Side-chain review of a minibinder against UPF0122 protein GXZ77_09330

The site on UPF0122 protein GXZ77_09330, from Eubacteriales, poses a problem of mixed chemistry. Its largely helical surface sets leucines and aromatic rings among charged side chains, so a binder must cover nonpolar groups without stranding charges away from water. Variants of a 78-residue helical minibinder were ranked against this site, each made from and compared with the best design so far. All structures and binding effects described here were predicted by computation, not measured at the bench.

Target sequence: MPNDKLLKTLLYDFYGDLLTDKQRAYYSLRHNEDLSLAEIAEQAGISRQGVHDILTRAENTLIQTEDKTGLIRRFTQLQKDIDAALEIVAKLEEAVADEPAAQLIRELEDILGRMKG

Starting binder sequence: PTNAEQLAAIRADPEKHRKYESDIKSILAKIKAVSESGIDGEEADDRFEAIVEELAVGLPEAWPYFMLRLRVALEESQ

The R71I substitution, in the binder's fourth helix, brought a large predicted loss. Arginine had donated a hydrogen bond to the backbone of target Lys116 and rested against both that residue and the terminal Gly117. With isoleucine, the binder could not be placed reliably. A short, nonpolar side chain probably lacked the reach and polarity to hold the end of the target chain.

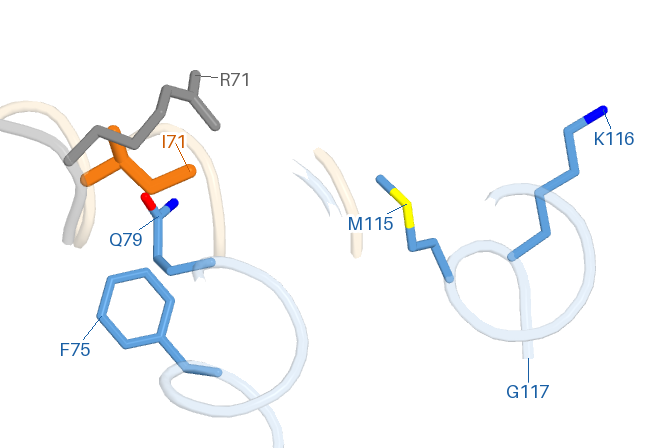
R71I is shown near target Phe75, Gln79, Met115, Lys116 and Gly117, with the old side chain gray, the new one orange and target residues blue. The close-ups each come from a single predicted structure, whose polar contacts are dashed; the text counts only contacts that most of the models share.

R69S was disfavored by the calculation. Binder Arg69, also in the fourth helix, had formed a hydrogen bond to the backbone of target Asp13, and the serine design had no dependable binding geometry. Serine can donate a hydrogen bond too, but was presumably too short to make this one.

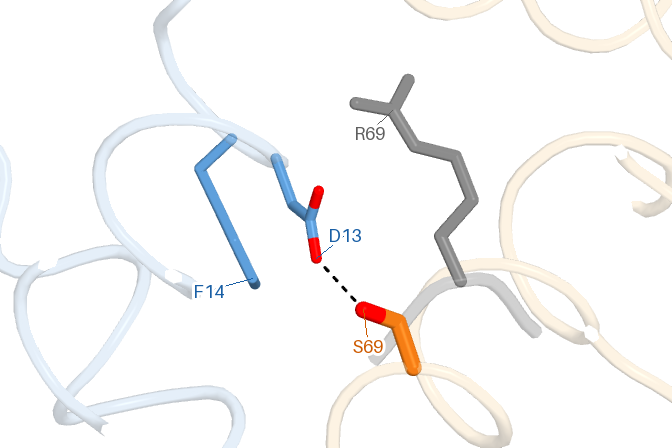
R69S is shown beside target Asp13 and Phe14.

With M67I, the modelled interface deteriorated. Methionine had extended from the fourth helix to target Phe75 and Leu78, whereas the isoleucine design gave only an uncertain complex. Both residues are nonpolar, which suggests a problem of shape: isoleucine branches next to the backbone and is less adaptable.

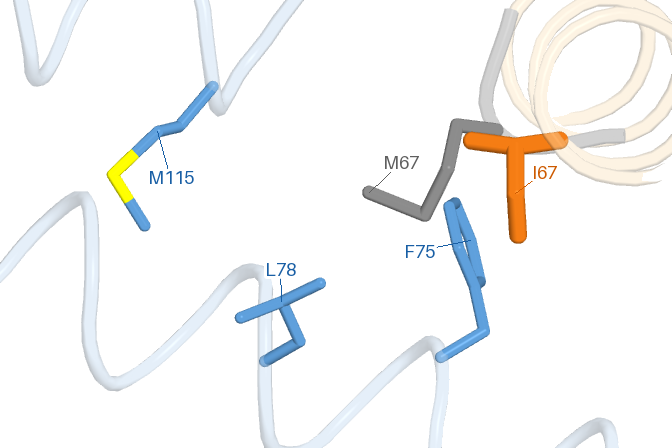
M67I appears with target Phe75, Leu78 and Met115.

V52E, in the third helix, was far inferior by the score. Valine had sat against target Thr69, Leu71 and Arg74, and no trustworthy arrangement emerged with glutamate. The cost of burying a carboxylate beside the target's leucine may have outweighed any attraction to its arginine.

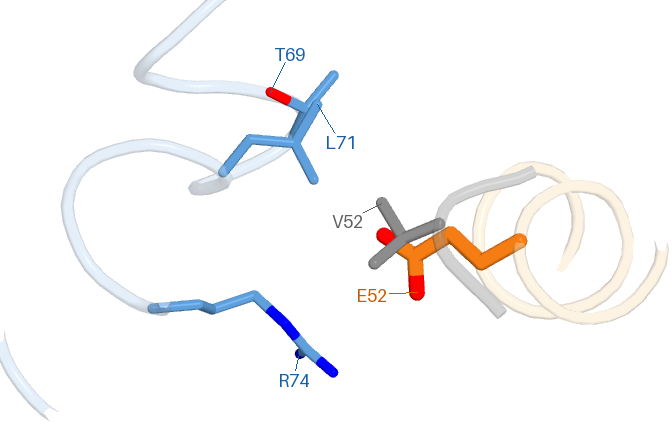
V52E is laid onto the earlier design's pose, beside target Thr69, Leu71 and Arg74.

L28G was computed to be strongly unfavorable. Leucine in the second helix had covered target Tyr15 and Asp17, and without it the binder's placement became uncertain. Glycine removes the side chain and tends to destabilize helices, so either effect could have contributed.

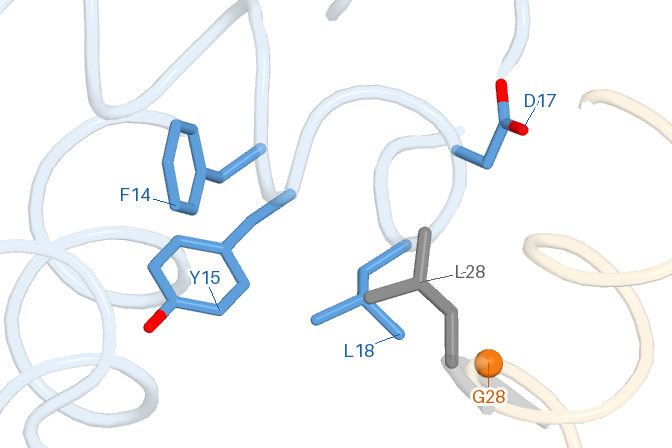
L28G is laid onto the earlier design's pose, near target Phe14, Tyr15, Asp17 and Leu18.

F66M produced a predicted gain and was carried forward. At this fourth-helix position, methionine lay against target Phe14 just as phenylalanine had, while binder Arg71 lost its packing against target Lys116. A flexible thioether may have fitted the target's ring better than a second rigid ring did, although the contacts alone did not explain the gain.

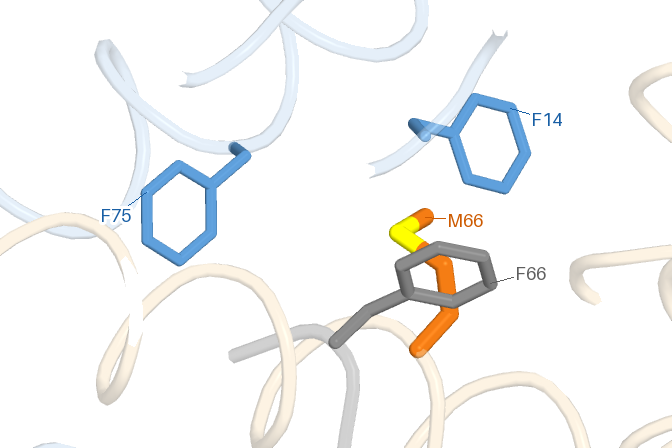
F66M is shown with target Phe14 and Phe75.

S35M left the score essentially unchanged and was not retained. Serine in the second helix had made no lasting contact, whereas methionine reached target Gln64 and Thr65. Binder Lys32 also gained contact with target Leu18, but binder Ala73 parted from target Asp13. Extending the interface here gave no net predicted benefit.

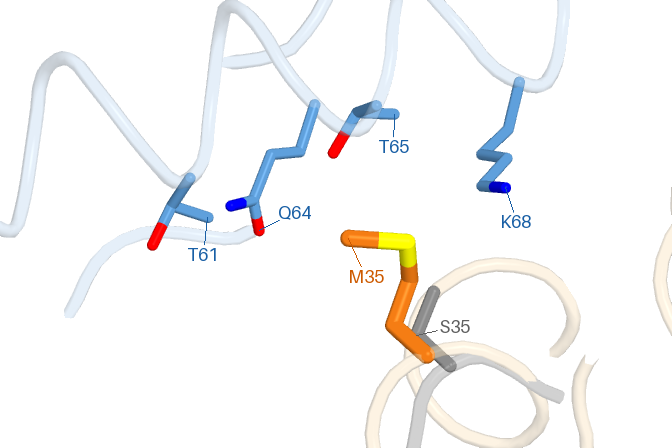
S35M appears alongside target Thr61, Gln64, Thr65 and Lys68.

The calculation strongly disfavored R71V. In the best design so far, binder Arg71 leaned on target Phe75 and still hydrogen-bonded to the backbone of target Lys116. Valine, like isoleucine, left the complex poorly defined, supporting the inference that a short, branched hydrocarbon could not do the arginine's job.

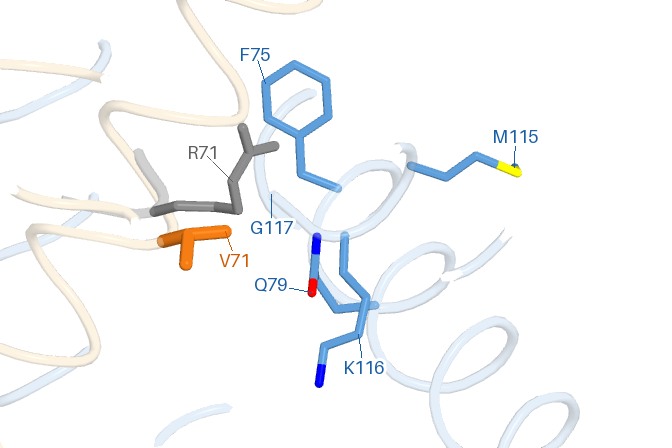
R71V is shown with target Phe75, Gln79, Met115, Lys116 and Gly117.

The R69K/L70N design was inferior by the score. Binder Arg69 had engaged target Asp13 through both a backbone hydrogen bond and a salt bridge, but lysine made no persistent contact despite its equal charge. Binder Leu70 had touched target Leu10, Ile72 and Phe75, while asparagine placed a polar amide against target Phe14 and Phe75. Among other shifts, binder Leu28 lost target Tyr15. Either the lost arginine interactions or the amide's nonpolar surroundings could have been responsible.

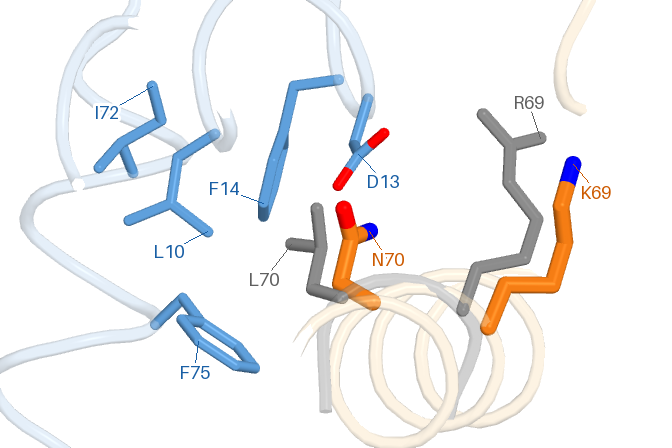
R69K/L70N is shown among target Leu10, Asp13, Phe14, Ile72 and Phe75.

S77M, near the end of the fourth helix, gave a predicted loss. Serine had only grazed target Leu6 and Thr9, and methionine settled against both and added target Lys5. These fuller contacts did not account for the result, though confining a long, flexible side chain may have carried a cost.

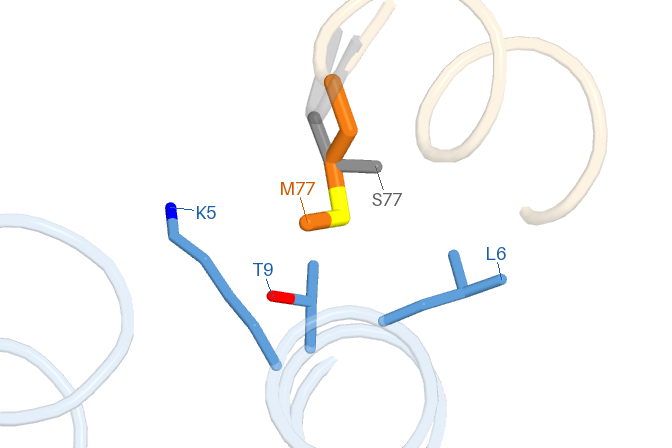
S77M appears next to target Lys5, Leu6 and Thr9.

With V52F/S77M, the modelled interface deteriorated sharply. Binder Val52 had fitted against target Thr69 and Leu71, and binder Ser77 had brushed target Leu6 and Thr9, but the new design had no reliable placement. Since S77M alone had cost less, the phenylalanine probably added to the damage, perhaps by overfilling the valine's space.

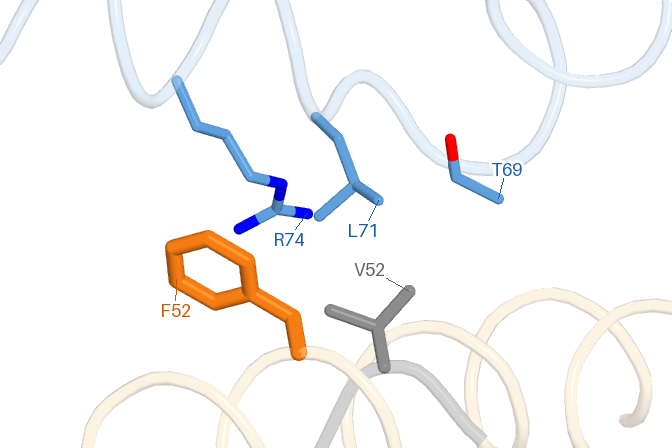
V52F is shown with target Thr69, Leu71 and Arg74.

L28F was computed to be unfavorable. In the best design so far, the leucine met target Phe14, Tyr15 and Leu18. Phenylalanine kept the aromatic partners but lost target Leu18, and the salt bridge from binder Arg69 to target Asp13 disappeared. Binder Met67 and Leu70 both gained contact with target Phe14, suggesting that the ring had shifted how the binder sat.

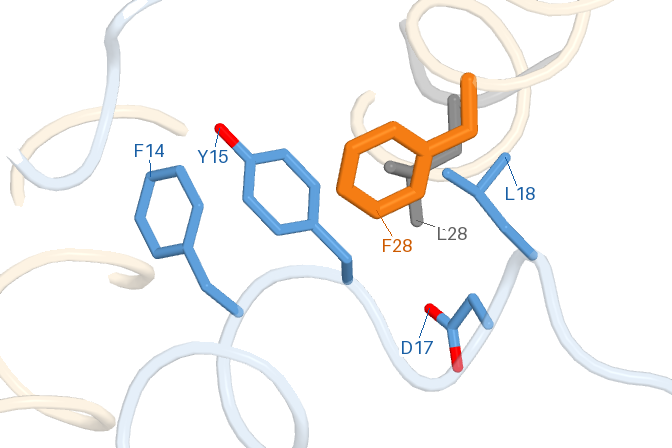
L28F appears beside target Phe14, Tyr15, Asp17 and Leu18.

N3L, in the first helix, was disfavored by the calculation. Asparagine had touched target Gly117, whereas leucine found no stable partner. Changes farther away included binder Trp63 exchanging target Leu71 for Phe75, and binder Arg71 and Ala73 losing target Phe75 and Asp13, respectively. A polar amide may have suited the target's chain end better than a hydrocarbon.

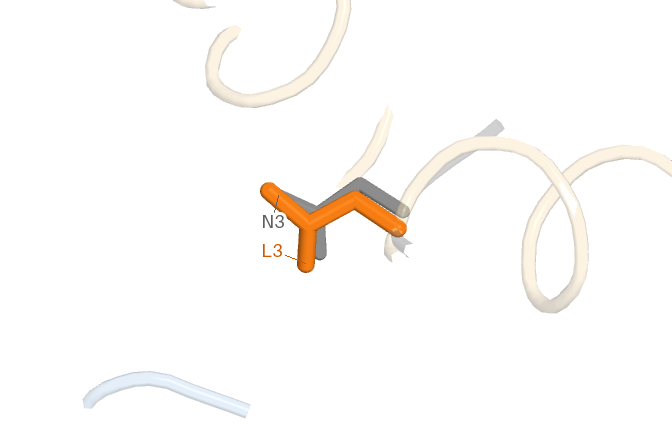
N3L is shown with the old binder laid onto the new pose and no target residue close enough to be drawn.

A large predicted loss followed L28W. Tryptophan retained the leucine's contacts with target Phe14, Tyr15 and Leu18 and added target Asp17 and Leu71. As with phenylalanine, however, binder Arg69 lost its salt bridge to target Asp13. A bulky ring here seemed to disturb polar pairing elsewhere, however much surface it covered locally.

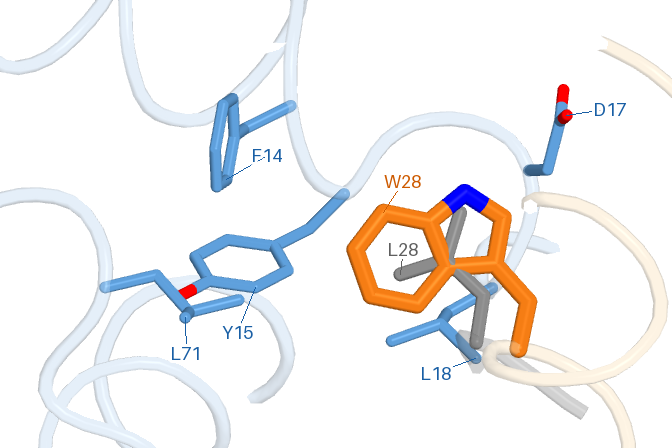
L28W is shown among target Phe14, Tyr15, Asp17, Leu18 and Leu71.

A73R/S77T was inferior by the score. Binder Ala73, in the fourth helix, had sat against target Asp13. Arginine lay along target Thr9 and Leu10 instead and formed no salt bridge with that aspartate. Threonine at binder position 77 rested on target Leu6, which serine had only skimmed. The loss could not be assigned to either substitution alone.

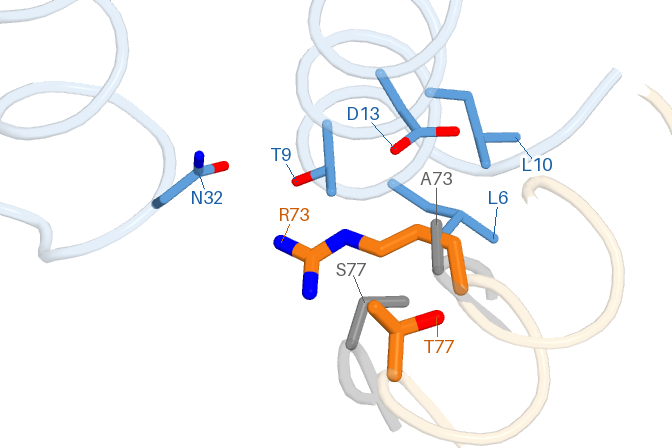
A73R/S77T appears with target Leu6, Thr9, Leu10, Asp13 and Asn32.

With M67Q/S77A, the modelled interface improved, and both substitutions joined F66M in the best design so far. Glutamine kept the methionine's contact with target Phe75, while alanine turned the serine's glancing approach to target Thr9 into steady packing. Binder Arg71 also gained packing against target Gln79 and Lys116. Glutamine preserves much of methionine's reach, unlike isoleucine, and alanine favors helices more than serine does. Either property may have helped, but neither substitution was tested alone.

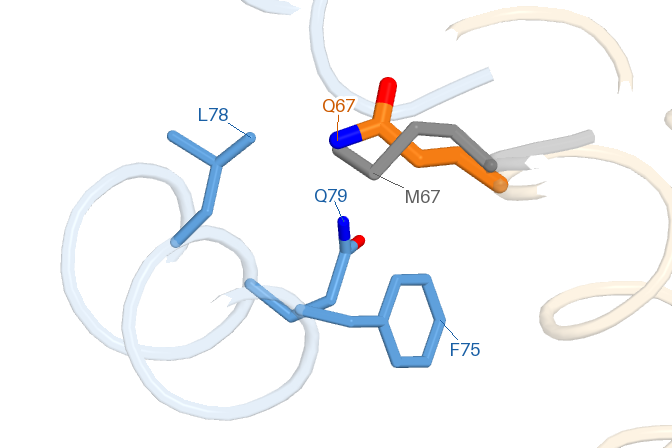
M67Q is shown near target Phe75, Leu78 and Gln79.

A73F was strongly disfavored by the calculation. Phenylalanine gave up the alanine's contact with target Asp13 and spread over target Leu6, Thr9 and Leu10. Binder Leu70 lost target Ile72, and binder Arg71 lost its packing against target Gln79 and Lys116. The ring may have acted as a wedge, displacing the fourth helix from its other partners.

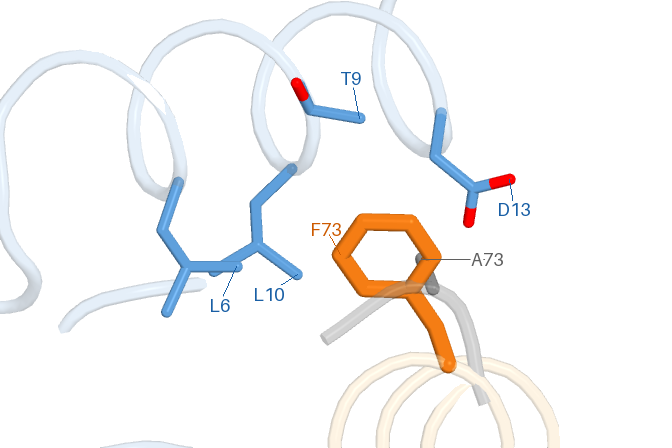
A73F appears beside target Leu6, Thr9, Leu10 and Asp13.

L70A was computed to be favorable and was kept. Leucine had contacted target Leu10, Ile72 and Phe75, whereas alanine lay against target Phe14 and Phe75 and made a backbone hydrogen bond to target Asp13. Binder Ala56 gained contact with target Arg74, although binder Leu28 lost target Tyr15. The smaller side chain probably let the helix approach more closely, without putting a polar group against the rings as asparagine had.

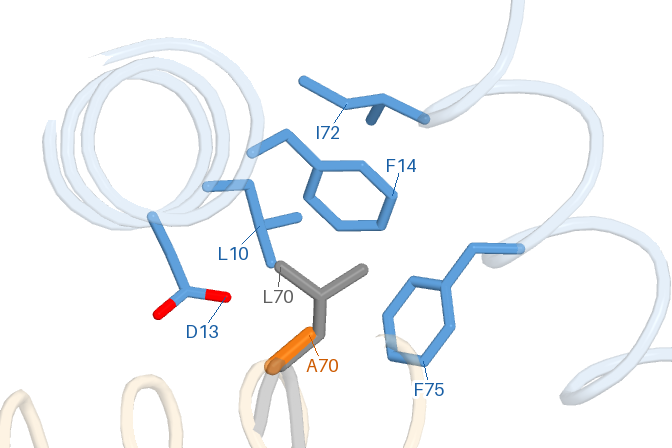
L70A is shown with target Leu10, Asp13, Phe14, Ile72 and Phe75.

The best design overall carried F66M/M67Q/L70A/S77A, all in the fourth helix. It was far superior to the start by the score, and its interface was predicted with confidence.

Final binder sequence: PTNAEQLAAIRADPEKHRKYESDIKSILAKIKAVSESGIDGEEADDRFEAIVEELAVGLPEAWPYMQLRARVALEEAQ

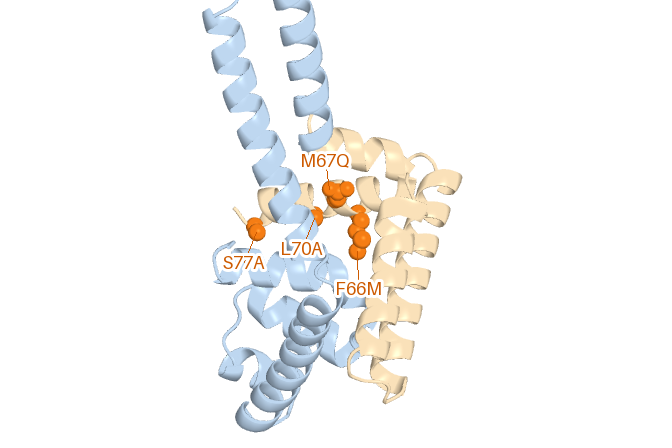
The whole final complex is shown with the target pale blue, the binder pale orange and the side chains that differ from the start as orange spheres.

Taken together, the predictions favored a closely seated fourth helix with two long, polar anchors: binder Arg69 at target Asp13, and binder Arg71 at the backbone of target Lys116. Against target Phe14 and Phe75 they favored flexible side chains, methionine at binder position 66 and glutamine at 67, with small alanines at 70, 73 and 77. The evidence for binder Gln67 and Ala77 applied only to the pair. Binder Trp63 and Leu74 supplied further nonpolar contact but were never varied.

On the neighboring helices, the predictions favored moderate aliphatic side chains, with binder Leu28 against target Leu18 and binder Val52 against target Thr69 and Leu71. They also preferred asparagine to leucine at binder position 3, by the target's terminus. Binder Glu21 remained near the like charge of target Asp17, a possible repulsion that went untested.

By these calculations, the binder changes to avoid were replacing either anchoring arginine, putting glycine or an aromatic ring at position 28, introducing a negative charge or probably a ring at 52, using isoleucine at 67, and adding bulk at 73 or 77. In the models, a close fit that preserved the arginine interactions was favored over larger side chains that merely touched more of the target.